# Mutating a minibinder against a bacterial SnoaL-like protein

The target was a bacterial SnoaL-like domain-containing protein.

Target sequence: MTGTPETPDPTRAAARQVFLDHLDLLTSGRAAEWTELFTEDGVLEFPYAPPGYPTRLQGRGELFAHVAAFPKAFRLEMKDVRIHETVDPTLVIAELRSEGIALGTGRPYNQSYISVVETVDGKISRYVDYWNPLVAMDSLGGSADDMIMAFGAG

Starting binder: SPPKTYKDYAKETNKRLIPYFIYNIDKLIDDAKDKGGLGSMSKEELKEFLDRIIMLLKLIIEALEEMQ

Backbone model:
């Protein structure tokens, strides 16, 4: 192999890094820094959210309000992160797990995720967050109303 | 009017979370009563119960402080 070594695509590297930074900032409770990883009009979606729970948050205000609740609701460690390479360097698709505790109930919260993350200039423009709503409801008290009390939109 | 700040959003979030934490304290107390009260608990069970109450109280206090 005598050709020029393949340089990592900086767009792909930035998209990968912003996704990884998101996991770190989320679990460490750094809500403002987490929110700033998104574009100003960035979107977070929850396609499997139960009835009455928000399925879409847009803009840094709504994003901040959501993530501000997270460290008071959960103490989690992210595990087994597998990022799948796609033909679009701005698109991150990942599988991951978390293990931990719902702080309000003391119940375990062990969740599996698929994340589909679109990025622009190294910031998240749209994050589609797939998770098991039955696991979330059980951990937070057993119902969608319990989830809404903890994470409901204002 | 000026746009909301992150502090304004945090205030709204904490206002919602306080009743949730209080509800969970009430549920812990009810569960203890259903099991025969605090006097029927082992030393380990009582410590776990108290640790949970203390943690929830700290979360409530933190939320109240963030609303000021």
């Amino acid at each position: 192999m005598t050709g020029t070594p393949e340089t990592p695509d900086p767009t792909r590297a930035a998209a990968r890094q912003v996704f990884l930074d998101h996991l770190d900032l989320l679990t460490s409770g750094r809500a403002a820094e987490w929110t700033e990883l998104f574009t100003e009009d960035g979107v977070l979606e929850f396609p499997y959210a139960p009835p009455g729970y928000p399925t879409r948050l847009q803009g840094r205000g709504e994003l901040f309000a959501h993530v501000a609740a997270f460290p008071k609701a959960f103490r989690l460690e992210m595990k087994d992160v597998r990022i799948h390479e796609t033909v679009d360097p701005t698109l991150v698709i990942a599988e991951l797990r978390s293990e931990g505790i719902a702080l309000g109930t003391g119940r375990p919260y062990n969740q599996s995720y698929i994340s589909v993350v679109e990025t622009v200039d190294g910031k998240i423009s749209r994050y589609v967050d797939y998770w098991n709503p039955l696991v979330a409801m059980d951990s937070l008290g057993g119902s969608a109303d319990d989830m809404i009390m903890a994470f409901g939109a204002g | 009017s000026p746009p909301k700040t992150y502090k304004d959003y945090a205030k709204e979030t904490n206002k919602r979370l306080i009743p949730y934490f209080i509800y969970n304290i009430d549920k812990l107390i009810d569960d203890a009563k259903d099991k025969g009260g605090l006097g029927s608990m082992s030393k380990e069970e009582l410590k776990e119960f108290l640790d949970r109450i203390i943690m929830l109280l700290k979360l409530i206090i933190e939320a109240l402080e963030e609303m000021q």

All structures and binding outcomes here were predicted by a model, and none was measured in an assay.

## Round 1: R52E

R52E left computed binding about level and was not kept. On the binder's second helix, arginine had hydrogen-bonded to the backbone of target G104 and touched G106, whereas glutamate rested against target T105. Elsewhere, binder K27 gained a salt bridge to target D146 while binder R16 and Y20 lost backbone bonds, changes that may have cancelled out.

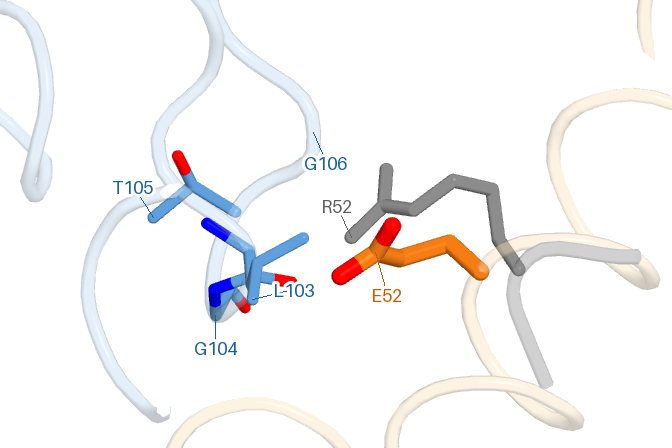
R52E beside target L103 to G106, with the old side chain gray, the new one orange and target residues blue. In every panel, a dashed line is a polar contact in that particular model; the text counts only contacts that most of the models share.

## Round 2: F21L, Y23H

Together, F21L and Y23H were predicted to improve binding, and this became the reference. On the first helix, leucine gave up most of phenylalanine's contact with target K72. Histidine reached target M149, whereas tyrosine had only grazed target D146. Binder N14 and A63 also engaged target K72, and binder K27 paired with D146. This round alone could not separate the two mutations.

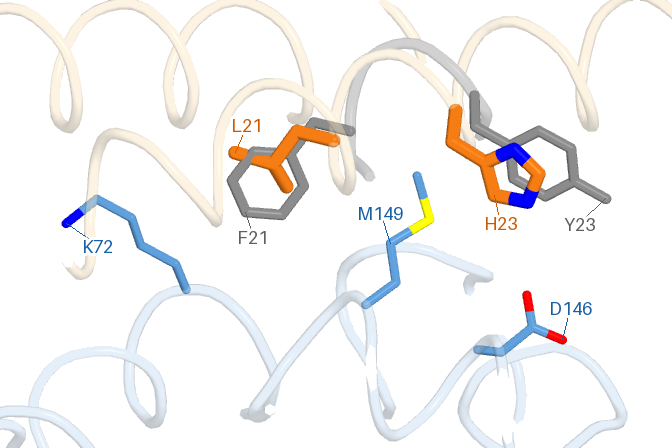
Y23H and F21L with target K72, D146 and M149.

## Round 3: Y9F, Y20F, L21K

With Y9F, Y20F and L21K, computed binding fell sharply. The binder could not be placed reliably, so its new contacts were unknown. Binder Y9 had lain against target G61, F64 and A65, and binder Y20 against target M149 and A150. Losing their hydroxyls may have mattered, as may putting a positive charge near target K72.

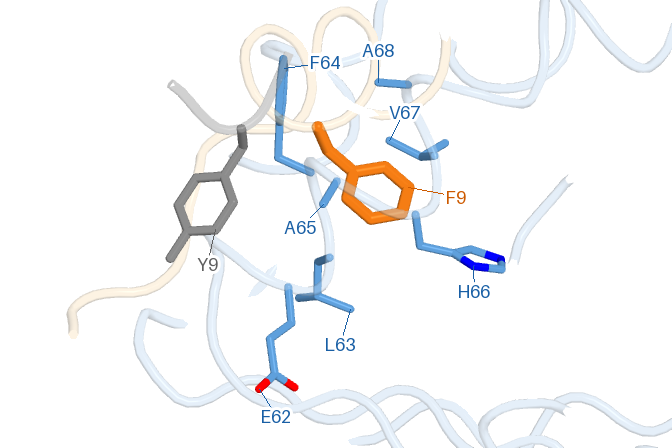
Y9F, laid onto the reference's pose, beside target residues E62 to A68.

## Round 4: N14S, R52K, E66F

N14S, R52K and E66F were predicted to impair binding severely, leaving no trustworthy complex. In the reference, binder N14 and E66 held target K72 by a hydrogen bond and a salt bridge, while binder R52 bonded to the backbone of target L103 to T105. Phenylalanine cannot form a salt bridge, and serine and lysine are shorter than the residues they replaced, so several polar links probably suffered.

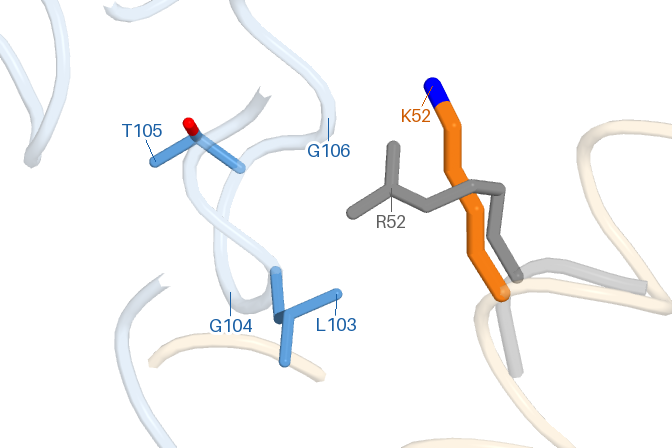
R52K, superimposed on the reference's pose, near target L103 to G106.

## Round 5: L21F

The reversion L21F raised computed binding and gave the new reference. Where leucine had only brushed target K72, the ring lay against both K72 and target G104, suggesting that its larger surface fitted better. Y23H was now the only difference from the start, so the net gain belonged to it.

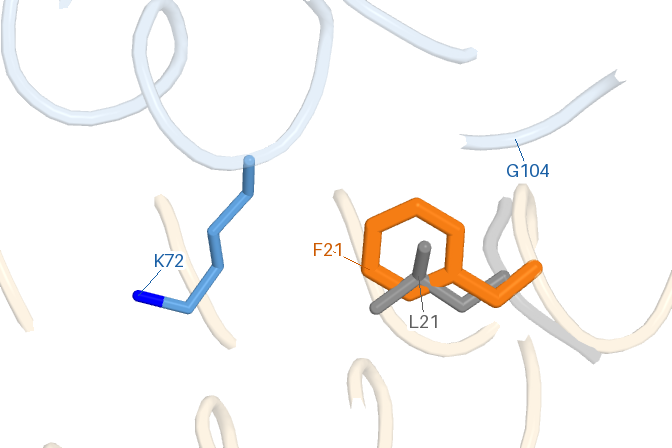
L21F with target K72 and G104.

## Round 6: T13Y, R52Y, E66D

Combining T13Y, R52Y and E66D sent computed binding far down, with no dependable placement of the binder. Binder T13 had bonded to the backbone of target A65 and nestled against A68 and A69, where tyrosine was perhaps too bulky. The other mutations endangered binder R52's bond to the target L103 backbone and binder E66's salt bridge to target K72.

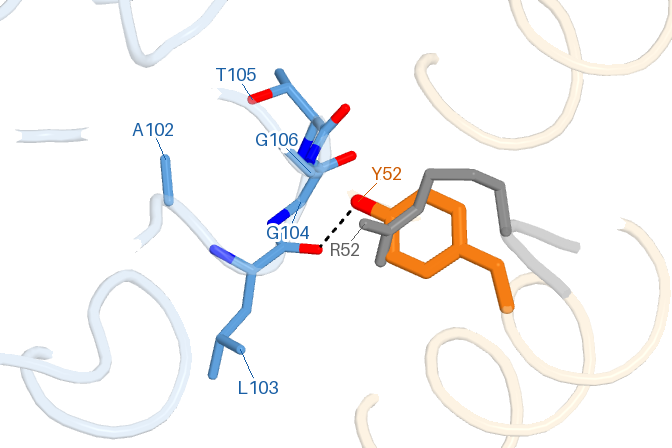
R52Y beside target A102 to G106.

## Round 7: D26K

D26K made no real difference to computed binding and was dropped. Neither side chain kept contact with the target, which probably explains why this first-helix position tolerated a charge reversal.

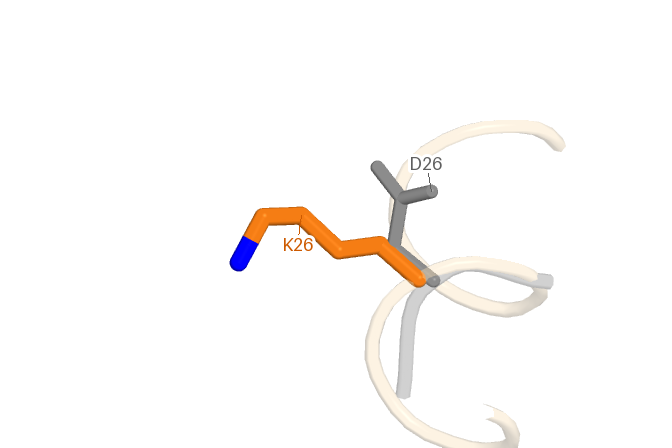
D26K, with no target residue near enough to draw.

## Round 8: N24L

With N24L, computed binding went up, and the mutation joined the reference. Asparagine had touched target G104, and leucine extended that contact to T105. A nonpolar side chain plausibly covered this loop better, even though binder F21 lost target G104 and binder R52 lost target G106.

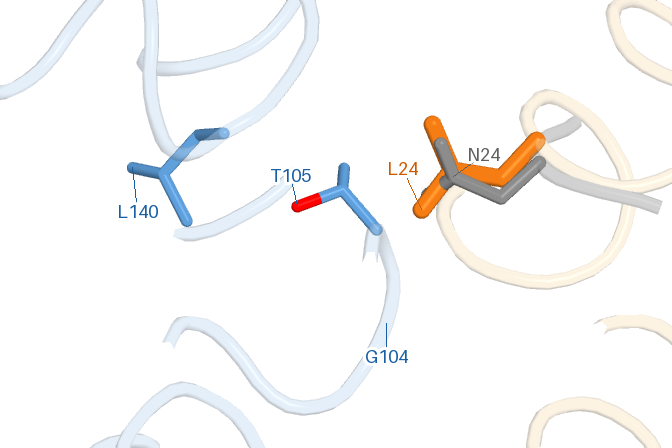
N24L with target G104, T105 and L140.

## Round 9: L24V, R52S, L59F

L24V, R52S and L59F caused a large drop in computed binding. Each loosened the hold on the same target loop: valine no longer reached T105, serine lost arginine's bond to the L103 backbone, and phenylalanine kept target K72 but let go of L103. That retreat was a likely cause, though no single mutation could be blamed.

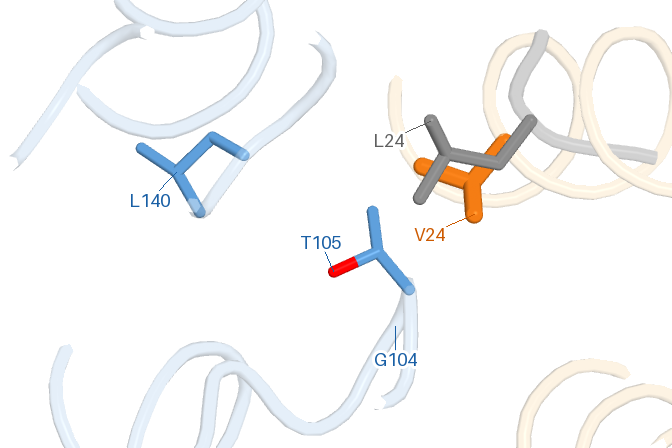
L24V with target G104, T105 and L140.

## Round 10: F21Y, E62V, A63Q

F21Y, E62V and A63Q were predicted to impair binding greatly. Tyrosine traded packing against target K72 for a bond to its backbone and contact with target G104. Valine lost glutamate's faint contact with K72, while glutamine still touched it. Binder A10, T13 and L17 lost target F64, A68 and A150 respectively, hinting that the first helix had shifted.

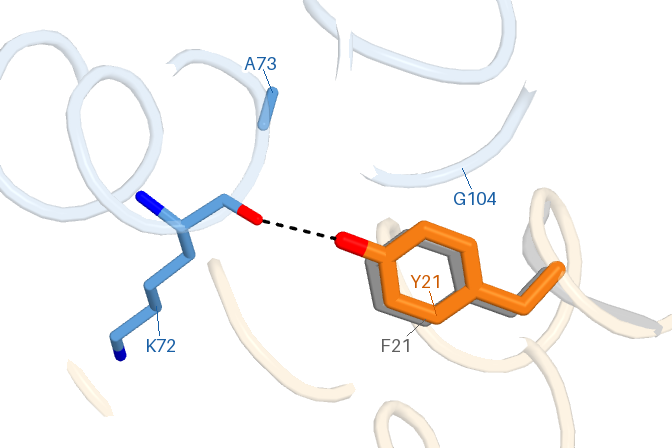
F21Y with target K72, A73 and G104.

## Round 11: I61E

After I61E, computed binding was essentially unchanged, and the reference stood. This second-helix position made no lasting target contact as either isoleucine or glutamate.

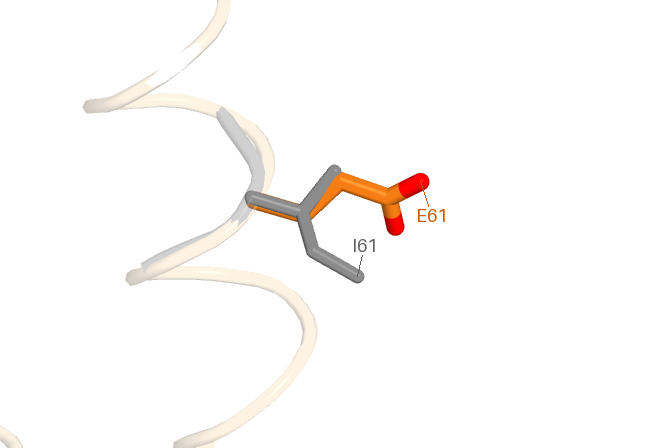
I61E, with no target residue in drawing range.

## Round 12: L24Y

L24Y lowered computed binding steeply. Tyrosine kept leucine's contacts with target G104 and T105 and also reached target L140, bonding to its backbone. However, binder Y20 lost its own bond to that backbone, and binder Y9 and R16 lost target A65 and F151. The larger ring seemed to compete with an existing interaction.

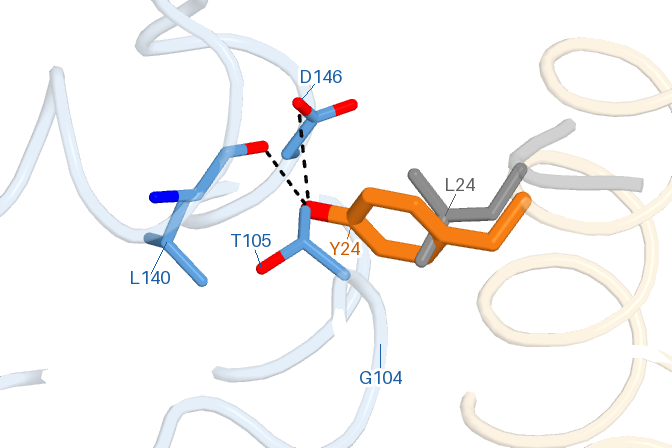
L24Y among target G104, T105, L140 and D146.

## Round 13: Y6E

Y6E was predicted to impair binding badly. Near the start of the first helix, tyrosine had fitted against target A32, T35, R60 and F64 and hydrogen-bonded to E36. Glutamate retained only F64. Losing the ring's broad surface probably hurt, and a negative charge near target E36 may have added repulsion.

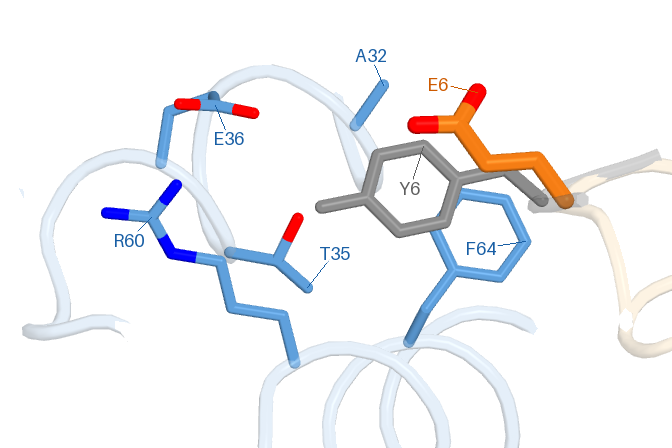
Y6E with target A32, T35, E36, R60 and F64.

## Round 14: K43P

K43P held computed binding steady and was not adopted in this round. Neither residue engaged the target. Proline often disrupts helices, but it was perhaps tolerated because it sat near the beginning of the second one.

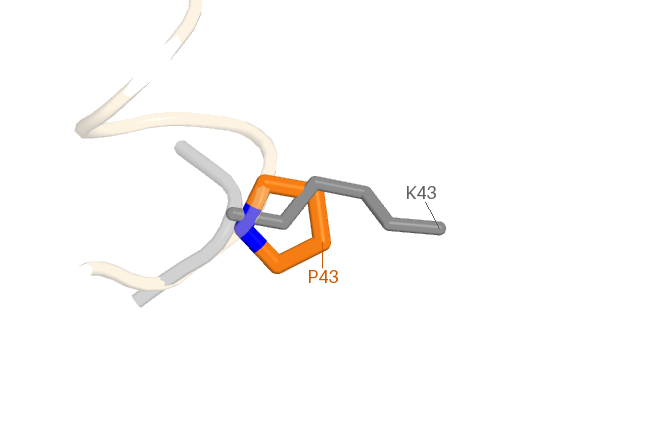
K43P, with no target residue close enough to show.

## Round 15: A10L, N14D

With A10L and N14D, computed binding went down. Alanine had sat against target F64, whereas leucine only skimmed F64, A68 and K72. Aspartate turned the hydrogen bond to target K72 into a salt bridge, but binder F21 and A63 lost that lysine. The new charge may have drawn it away from them.

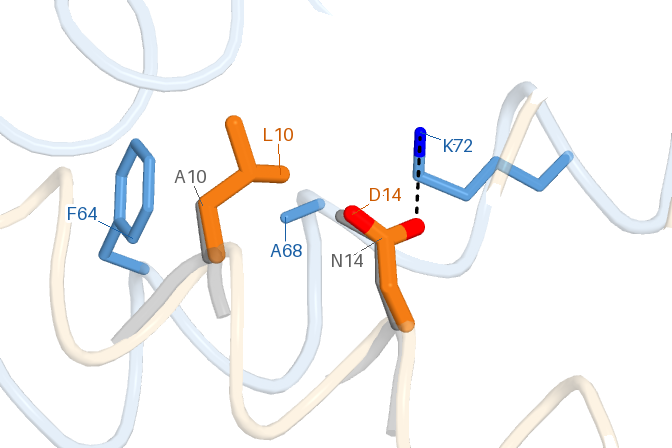
A10L and N14D with target F64, A68 and K72.

## Round 16: A10L, K43P, L56N

A10L, K43P and L56N were predicted to improve binding, and all three entered the reference. Leucine now maintained the contact with target F64, and proline stayed off the interface. Binder N56 kept its predecessor's contact with target G104 and added a backbone hydrogen bond, a natural match for an accessible glycine. K43P had been neutral alone, so A10L, L56N or both probably supplied the gain.

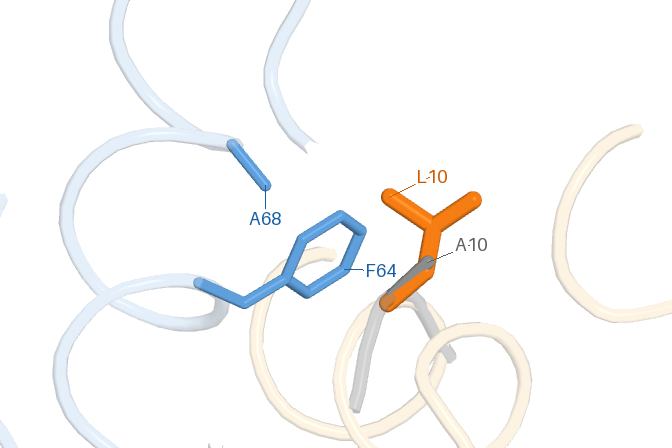
A10L with target F64 and A68.

## Round 17: K27H, E66Q

K27H with E66Q scarcely moved computed binding, so neither was kept. Histidine lost lysine's salt bridge to target D146 and its bond to the G141 backbone. Glutamine replaced the salt bridge to target K72 with a hydrogen bond. Apparently neither charge pair was essential.

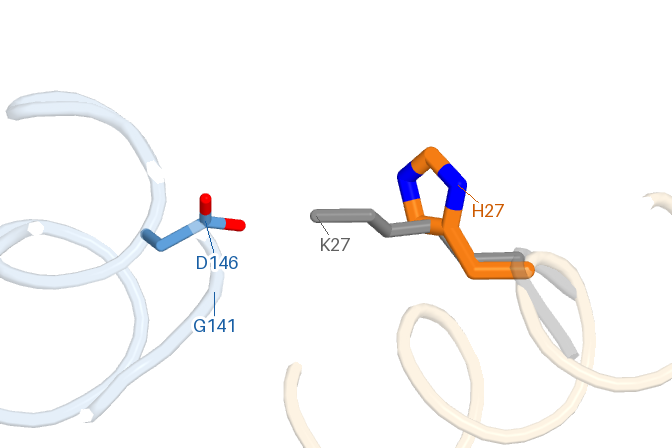
K27H with target G141 and D146.

## Round 18: N14D, M55F

N14D and M55F drove computed binding far lower. Aspartate again formed a salt bridge to target K72, and binder F21 again lost that lysine. Phenylalanine touched target L103 as methionine had, but binder L59 lost both L103 and K72. Either mutation could have disturbed this packing.

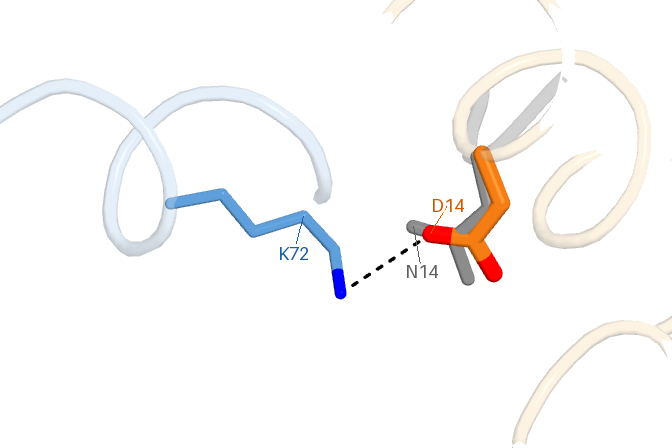
N14D beside target K72.

## Round 19: Y6R, F21Y, A63S

Y6R, F21Y and A63S reduced computed binding. Arginine formed a salt bridge with target E36 and kept A32 and F64, but lost T35 and R60. Binder Y21 and S63 made only glancing contact with target K72, and binder N14 and E62 lost it. The new charge pair seemingly could not offset those losses.

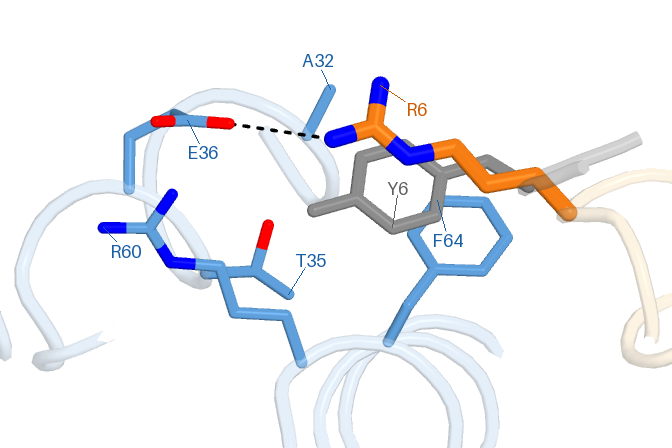
Y6R with target A32, T35, E36, R60 and F64.

## The final design and what the predictions favor

The best design came from round 16. It carried A10L, Y23H, N24L, K43P and L56N, had a confidently modelled interface, and was predicted to bind far better than the start.

Final binder: SPPKTYKDYLKETNKRLIPYFIHLIDKLIDDAKDKGGLGSMSPEELKEFLDRIIMNLKLIIEALEEMQ

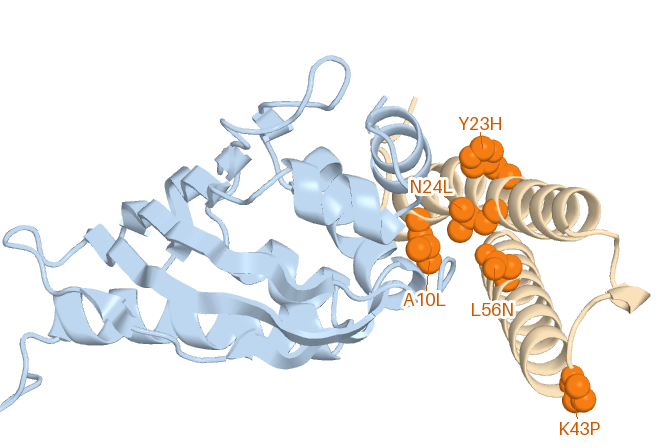
The final complex, with the target pale blue, the binder pale orange and side chains that differ from the start as orange spheres.

On the binder's first helix, the predictions favored tyrosine at 6, between target E36 and F64, and phenylalanine at 21, against target K72. They also favored histidine at 23, near target D146 and M149, and leucine at 24, on target G104 and T105. Binder Y9, T13 and Y20 looked worth keeping, although they were only changed alongside other residues. Binder R16 and L17 also lined the interface but were never varied.

On the second helix, the favored combination was R52 and N56 bonding to the backbone of target L103 and G104, with nonpolar M55 and L59 against L103. The evidence here came mostly from grouped mutations, and R52E alone was tolerated.

The predictions argued against glutamate at binder position 6 and tyrosine at 24, and less directly against aspartate at 14 and tyrosine at 21. Positions 26, 43 and 61 accepted the changes tried. Overall, preserving the packing around target F64, K72 and the L103 loop appeared to matter more than adding salt bridges.